Designing a minibinder against bacterial thymidylate kinase

The starting design was a helical minibinder of 75 residues that rested mainly on its third and fourth helices against a bacterial thymidylate kinase. All structures and effects on binding described here came from computer prediction, not laboratory measurement.

Target sequence: MSGWFITFEGPEGAGKSTQVKLLAPWLEAQGREVVLTREPGNGGWLGVEVRRLVLLSEPMSPEAEYLLYSADRAEHVRRVIAPALAAGKVVLCDRYLDSSLAYQGYGRGLDLGWLRAVAVGVTQGLKPHRTFLLDLPPEVGLARFAGRDRLEREPLEFHQRVRAGYLELAKAEPQRFVVLDATQSPEAIQAELRSHLSTLLR

Starting binder: MKRALRRFIDQAKESGNPEIEEAARRFEELAEEREARGLKGMSEEMVDLFERISDWYEENGYDDFADHAFNSAIQ

Folding the sequences together gives this model.
């Protein structure tokens, strides 16, 4: 395996996309070929349609939601991730399977065993070499979007479950996960990311 | 309309970009029409407008805000 599969996880407000966009030119300056991608929506034409479908419908069952995201992920792996890795590229992916485990599993209450069983065929066994979890308390993250509004109880409790879920996933795979404190400045987070990637990529 | 989506649209209406402001106003109009008819979710035109506004947010460094609006919309 000549490429590197790196994923970024965490709640809205953690700055994942910003951090990923800053890493790409830094890696390219070192002679790496970089693929920037994210989920959902990058499973080709199907991924575009999945993203649209989840917006069009009334709130759907958690099972349907997960299966739609899984369809996008299957195409994303086949069309984007796997070919890039085979070509020796560094894939920086904003959200992957761990997002579904955290949000649909821990957040929405779906059985993790079932989610993982579906994921076997979907991911074709592709697991990230490193997953950076940008950990942010939900109170902080949701407040960034609330303006002057008070935080709603139900979204807060949902995101507390999601955060706890991410931390459980990280604890179960400590060699794959790196947990970063996303309350730090963007510059401090970027410095930590670069330090870890320098070690990983040599 | 959910609070996160309302804020997403309201801030886009004050973006300073005429095309994005128009998209936000059109989205709001369509949302009000659908609510009056008892319809839920977004029409295809609403999804197109949402994605255009979301792309603008991402191009201007507001990626987290766009991500939050998306996740709130699909609840």
């Amino acid at each position: 395996m000549s490429g590197w599969f790196i994923t970024f996880e965490g709640p809205e407000g953690a700055g994942k996309s910003t951090q990923v966009k800053l890493l790409a030119p830094w890696l390219e300056a070192q002679g790496r070929e970089v693929v920037l991608t994210r989920e959902p929506g990058n499973g080709g034409w199907l991924g575009v349609e999945v993203r649209r479908l989840v917006l069009l419908s009334e709130p759907m069952s958690p099972e349907a939601e997960y299966l739609l995201y899984s369809a996008d992920r299957a195409e994303h792996v086949r069309r984007v991730i796997a070919p890039a890795l085979a070509a020796g590229k560094v894939v920086l992916c904003d959200r992957y399977l761990d997002s579904s485990l955290a949000y649909q599993g821990y957040g929405r209450g779906l059985d993790l065993g079932w989610l993982r069983a579906v994921a076997v065929g979907v991911t074709q066994g592709l697991k990230p070499h490193r997953t950076f979890l940008l950990d942010l308390p939900p109170e902080v993250g949701l407040a960034r979007f609330a303006g002057r509004d008070r935080l709603e109880r139900e979204p807060l409790e949902f995101h507390q479950r999601v955060r706890a879920g991410y931390l459980e996933l990280a604890k179960a795979e400590p060699q794959r996960f790196v947990v970063l404190d996303a309350t730090q400045s963007p510059e401090a987070i970027q410095a930590e990311l670069r330090s870890h990637l320098s070690t990983l990529l040599r | 309309m959910k609070r996160a989506l309302r804020r997403f649209i309201d801030q886009a209406k004050e973006s300073g970009n005429p095309e994005i402001e128009e998209a936000a106003r059109r989205f709001e109009e369509l949302a009000e029409e659908r609510e009056a008819r008892g319809l839920k979710g977004m029409s295809e035109e609403m999804v197109d407008l949402f994605e255009r506004i979301s792309d603008w947010y991402e191009e201007n460094g507001y990626d987290d805000f766009a991500d939050h609006a998306f996740n709130s919309a699909i609840q």

The binder's third helix lay along target residues Arg51 to Leu56, while its fourth reached target Glu12, Lys16, Arg95 and Phe145. Each variant was made from, and compared with, the best design so far, called the parent sequence.

Val47Gln with Asp67Gln was predicted to bind far worse. Binder Val47 had nestled against target Arg52, Leu55 and Leu56, and Asp67 had formed salt bridges with target Lys16 and Arg95. The variant could not be placed reliably, but losing either a nonpolar surface or a paired charge could have been costly.

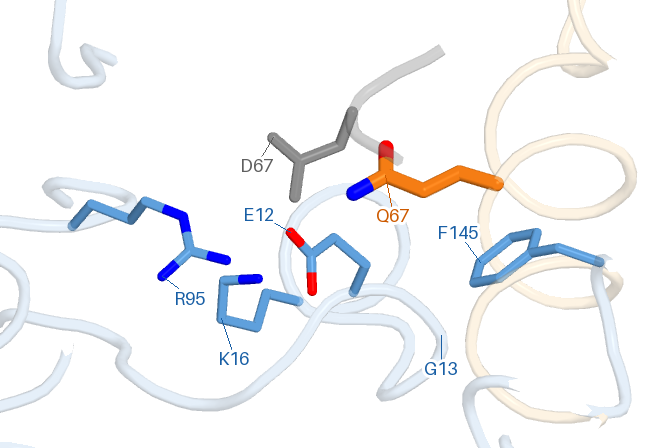
Asp67Gln overlaid on the starting pose near target Glu12, Lys16 and Arg95, with the old side chain gray, the new one orange and target residues blue. Each close-up shows one of several predicted models, with close polar atoms joined by dashes; the discussion ignores those that don't recur across predictions.

Gln75Met raised computed binding and was carried forward. The binder's terminal glutamine had only grazed target Arg108, whereas methionine lay against target Phe158. This hydrophobic contact apparently outweighed the loss of one between binder Phe70 and target Pro40.

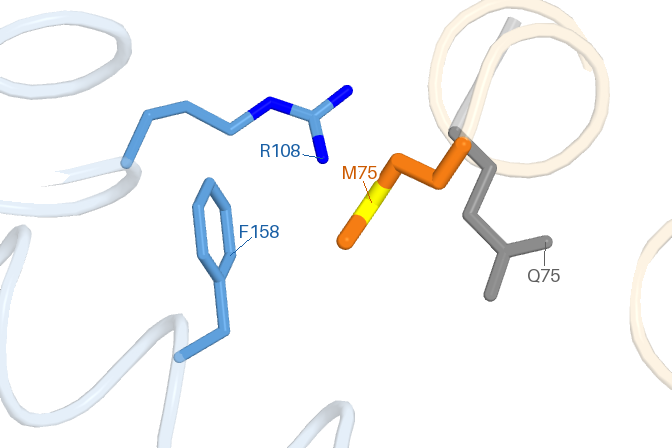
Gln75Met with target Arg108 and Phe158.

The variant combining Arg3Asp, Asp63Glu and His68Phe underperformed in silico. Binder Glu63 kept the salt bridge to target Lys21, and Phe68 added contact with target Leu142. The charge reversal at position 3 was a likely liability, since it replaced a salt bridge to target Glu152 with two neighboring negative charges.

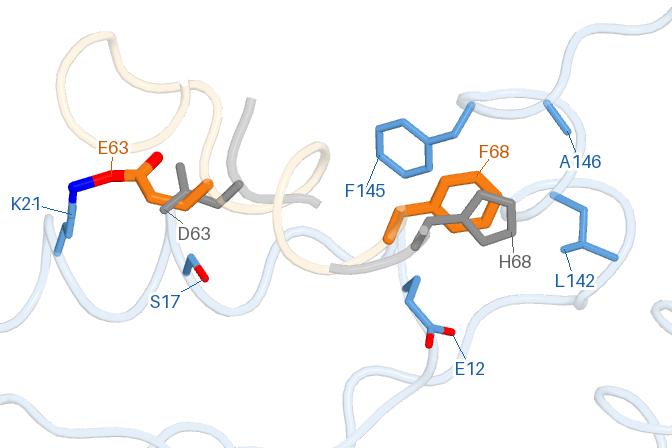
His68Phe and Asp63Glu with target Glu12, Ser17, Lys21, Leu142 and Phe145.

With Arg3Val and Asp64Ser, computed binding fell sharply, and no dependable pose emerged. Valine could not reproduce the salt bridge to target Glu152. Binder Asp64 had touched target Gly13 and Phe145 and hydrogen-bonded to the backbone of target Gly15. Such glycine-rich loops often cradle negative groups, so serine may have been a poor substitute.

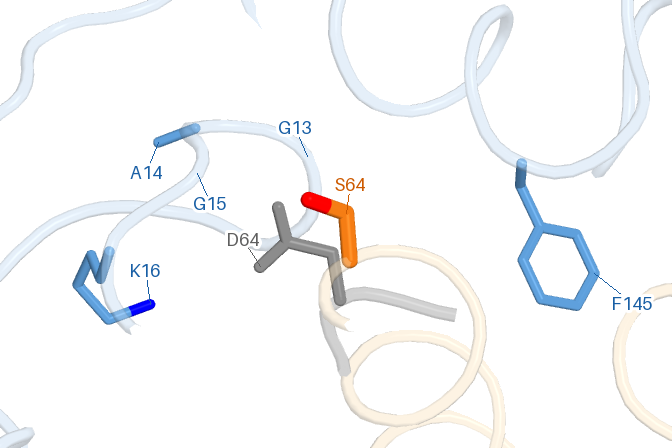
Asp64Ser with target Gly13, Gly15 and Phe145.

Glu44Asn, Asp48Leu and Phe70Asn together were predicted to bind far more weakly. In the parent sequence, Glu44 touched target Leu56, Asp48 paired with target Arg52, and Phe70 covered target Arg51, Val54 and Leu55. The new binding geometry was uncertain, but removing both a salt bridge and an aromatic ring plausibly undermined this patch.

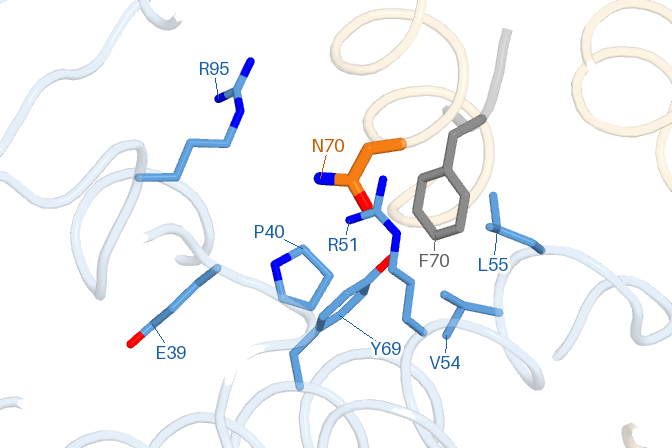
Phe70Asn with target Pro40, Arg51, Val54 and Leu55.

Gln11Met with Asn71Trp outperformed the parent sequence in silico and replaced it. Binder position 11 made no lasting target contact in either form. Asn71 had hydrogen-bonded to target Glu12, whereas tryptophan spread across target Glu12, Pro40 and Tyr69. Binder Phe70 and Ile74 also gained packing. The broad indole ring probably helped, although it was not introduced alone.

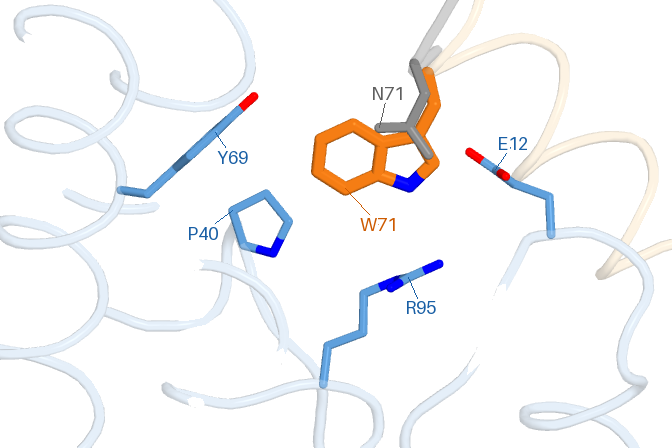
Asn71Trp with target Glu12, Pro40 and Tyr69.

Glu32Leu, Met42Phe and Asp67Glu gave a variant predicted to bind more tightly, and all three were kept. Binder position 32 lay outside the interface, and Phe42 preserved methionine's packing and backbone hydrogen bond with target Leu55. Asp67 had by now been bridging only to target Arg95, while the longer glutamate also reached target Lys16 and touched Glu12. That reach may have compensated for approaching the target's negatively charged Asp94.

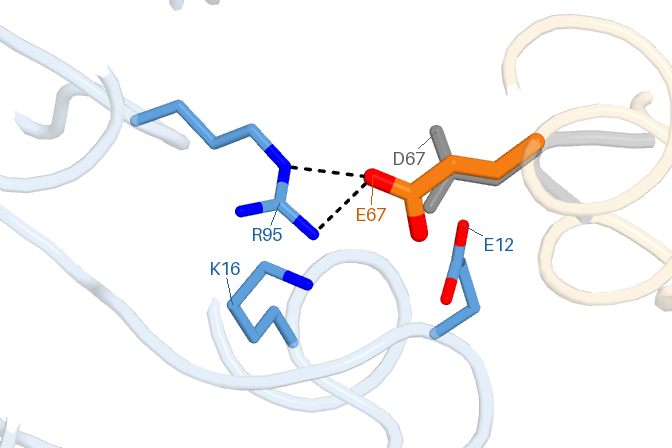
Asp67Glu with target Glu12, Lys16 and Arg95.

After Phe42Met, Glu44Tyr and His68Val, computed binding went down. Binder positions 42 and 68 kept their partners, though with smaller side chains. Tyr44 still touched target Leu56 but gave up a salt bridge to target Arg52, and binder Arg3 lost its bridge to target Glu152. Poorer charge pairing was one possible cause.

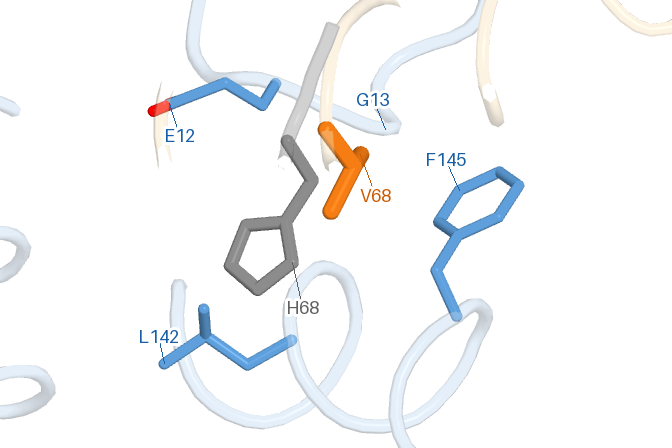
His68Val with target Glu12, Leu142 and Phe145.

Asn17Asp left predicted binding essentially unchanged and was not kept. This binder loop position had no persistent target contact with either side chain, so the added charge presumably had little to act on.

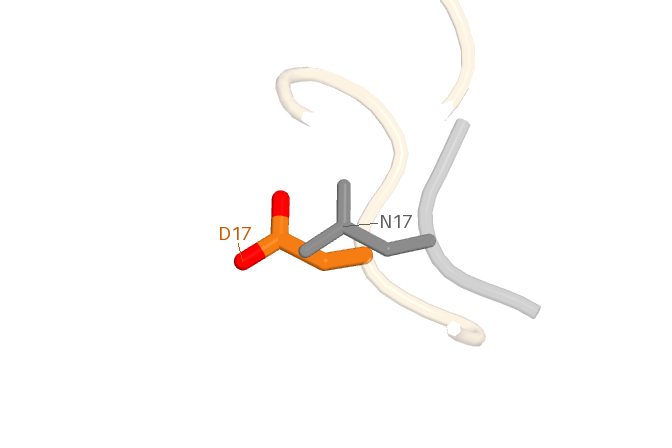
Asn17Asp in the binder, with no target residue close enough to draw.

The pair Asp64Tyr and Trp71Val was predicted to bind much worse. Binder Tyr64 retained contact with target Phe145 but not Gly13. Val71 touched only target Glu12, abandoning Pro40 and Tyr69, and binder Ile74 parted from target Leu55. Excess bulk at position 64, too little at 71, or both could explain this.

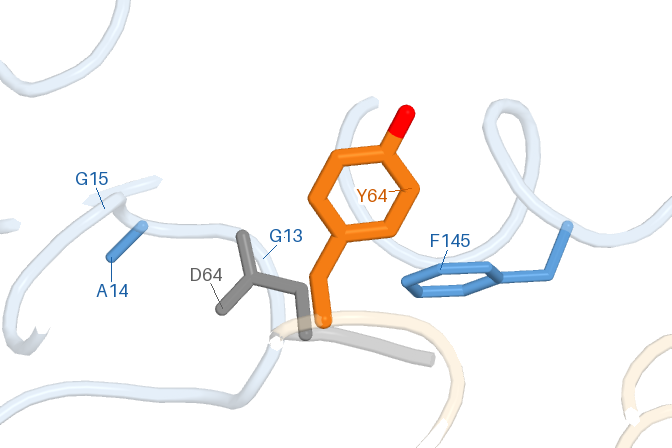
Asp64Tyr with target Gly13, Gly15 and Phe145.

Phe50Arg with His68Phe underperformed by a wide margin in silico. Binder Phe68 added target Leu142 and Ala146 to histidine's partners. Arg50 still touched target Leu55, as phenylalanine had, but brought a positive charge beside target Arg51, while binder Arg3 lost its salt bridge. Unfavorable electrostatics may have overwhelmed the extra packing, though Phe68 was never tested alone.

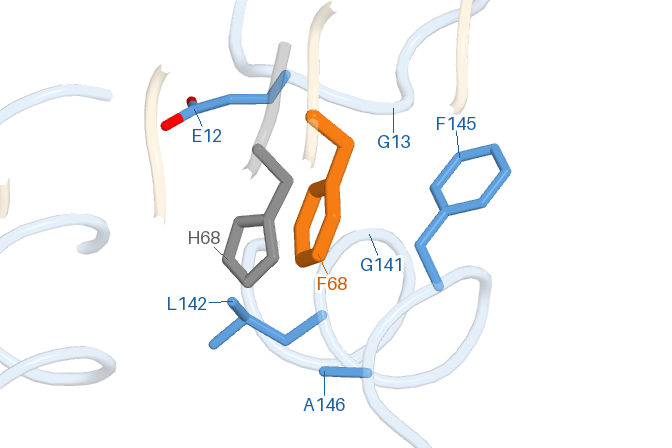
His68Phe with target Glu12, Leu142, Phe145 and Ala146.

Ala69Val with Met75Gln was predicted to bind better and became the parent sequence. The contacts did not explain this. Binder position 69 had no steady partner before or after, and the restored Gln75 traded packing on target Phe158 for glancing contact with target Pro59, Glu65 and Arg108. The once helpful methionine was evidently dispensable alongside Val69.

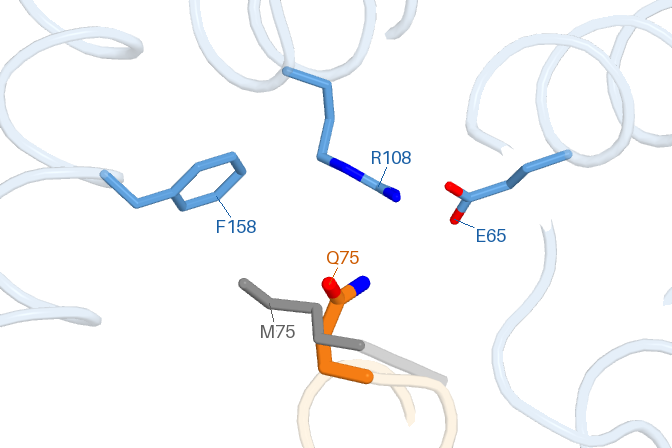
Met75Gln with target Glu65, Arg108 and Phe158.

Arg7Lys and Phe70Ile sent computed binding steeply down. Binder Lys7 touched target Ala146 but lacked arginine's hydrogen bond to the backbone of target Phe145. Ile70 held target Leu55 while losing Arg51 and Val54, and the whole binder shifted. Preserving charge and hydrophobicity was not enough, which suggested that side-chain shape mattered.

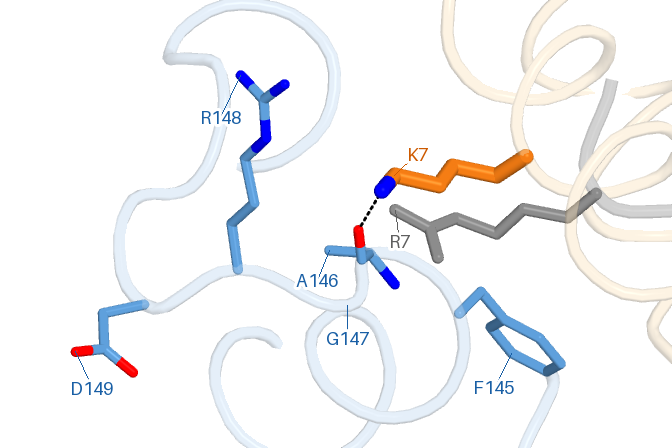
Arg7Lys with target Phe145, Ala146 and Asp149.

A variant carrying Phe42Tyr and Asp48Glu was predicted to bind more weakly. Binder Tyr42 kept the same contacts with target Leu55, but Glu48 lost aspartate's salt bridge to target Arg52, and binder Glu51 switched from that arginine to target Arg51. Here a longer acid seemed to disturb the charge network.

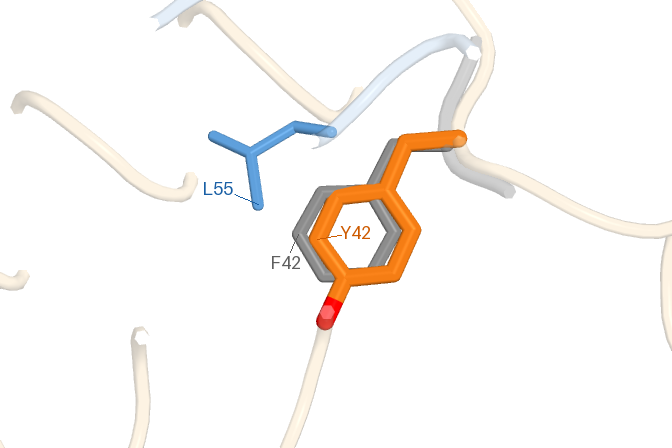
Phe42Tyr with target Leu55.

Trp71Phe, Ile74Ala and Gln75Met together greatly underperformed in silico. Binder Phe71 kept target Glu12 and Pro40 and met Arg95, but no longer reached the target's Tyr69. Ala74 kept target Val54 but lost Leu55. Met75 regained target Phe158, apparently too little to offset shrinking two hydrophobic side chains.

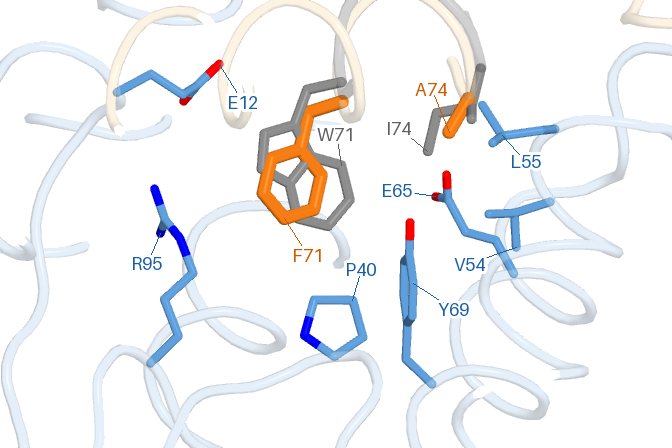
Trp71Phe and Ile74Ala with target Pro40, Val54, Leu55 and Tyr69.

With Asp10Asn, Glu67Asp and Trp71Glu, the design was predicted to bind far worse. Binder position 10 stayed clear of the target. The shorter Asp67 bridged to target Arg95 but not Lys16, while Glu71 lost target Pro40 and Tyr69 and set a negative charge beside target Glu12. Lost contacts and repulsion probably both contributed.

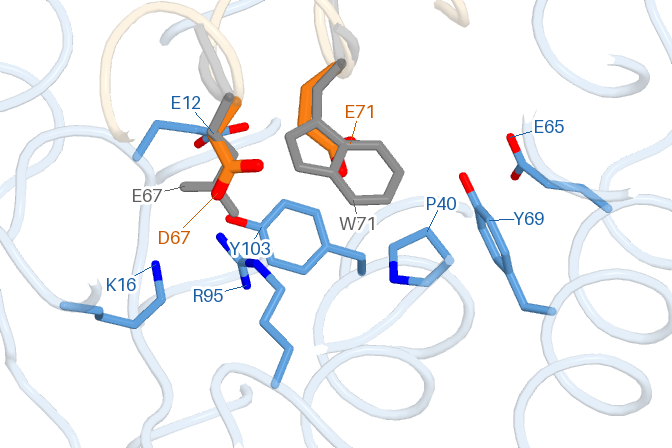
Glu67Asp and Trp71Glu with target Glu12, Lys16, Pro40, Tyr69 and Arg95.

The best design overall was the one produced by Ala69Val with Met75Gln, and it was predicted to bind far better than the start, with a confidently modelled interface. Its net mutations were Gln11Met, Glu32Leu, Met42Phe, Asp67Glu, Ala69Val and Asn71Trp.

Final binder: MKRALRRFIDMAKESGNPEIEEAARRFEELALEREARGLKGFSEEMVDLFERISDWYEENGYDDFAEHVFWSAIQ

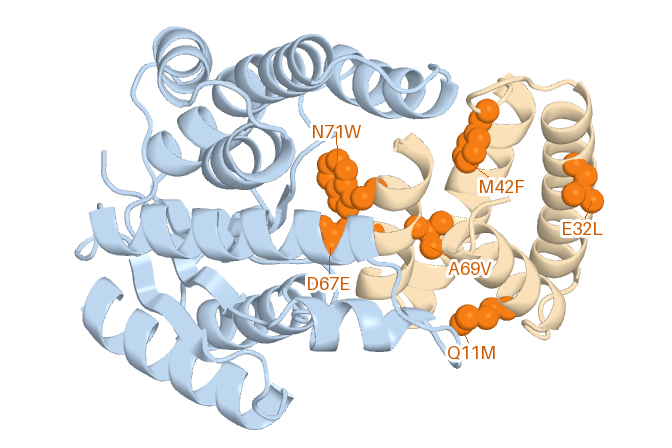
The final complex, with the target pale blue, the binder pale orange and side chains that differ from the start as orange spheres.

Because most mutations came in groups, preferences at single positions remained inferences. The predictions favored large hydrophobic side chains on the binder's fourth helix: tryptophan at 71 against target Pro40 and Tyr69, and Phe70 and Ile74 against target Val54 and Leu55. Binder Phe42, Val47 and Phe50 completed the nonpolar cover around that leucine.

Around this core, the predictions favored charged side chains of suitable length: glutamate at 67 for target Lys16 and Arg95, aspartate at 64 for the target's glycine-rich loop, and Glu44, Asp48 and Glu51 for target Arg52. They also favored keeping binder Arg3 for target Glu152, and binder Arg7 and His68 beside target Phe145. They disfavored variants that shrank the hydrophobic anchors or made them polar, removed salt bridges, or introduced like charges beside target Glu12, Arg51 or Glu152.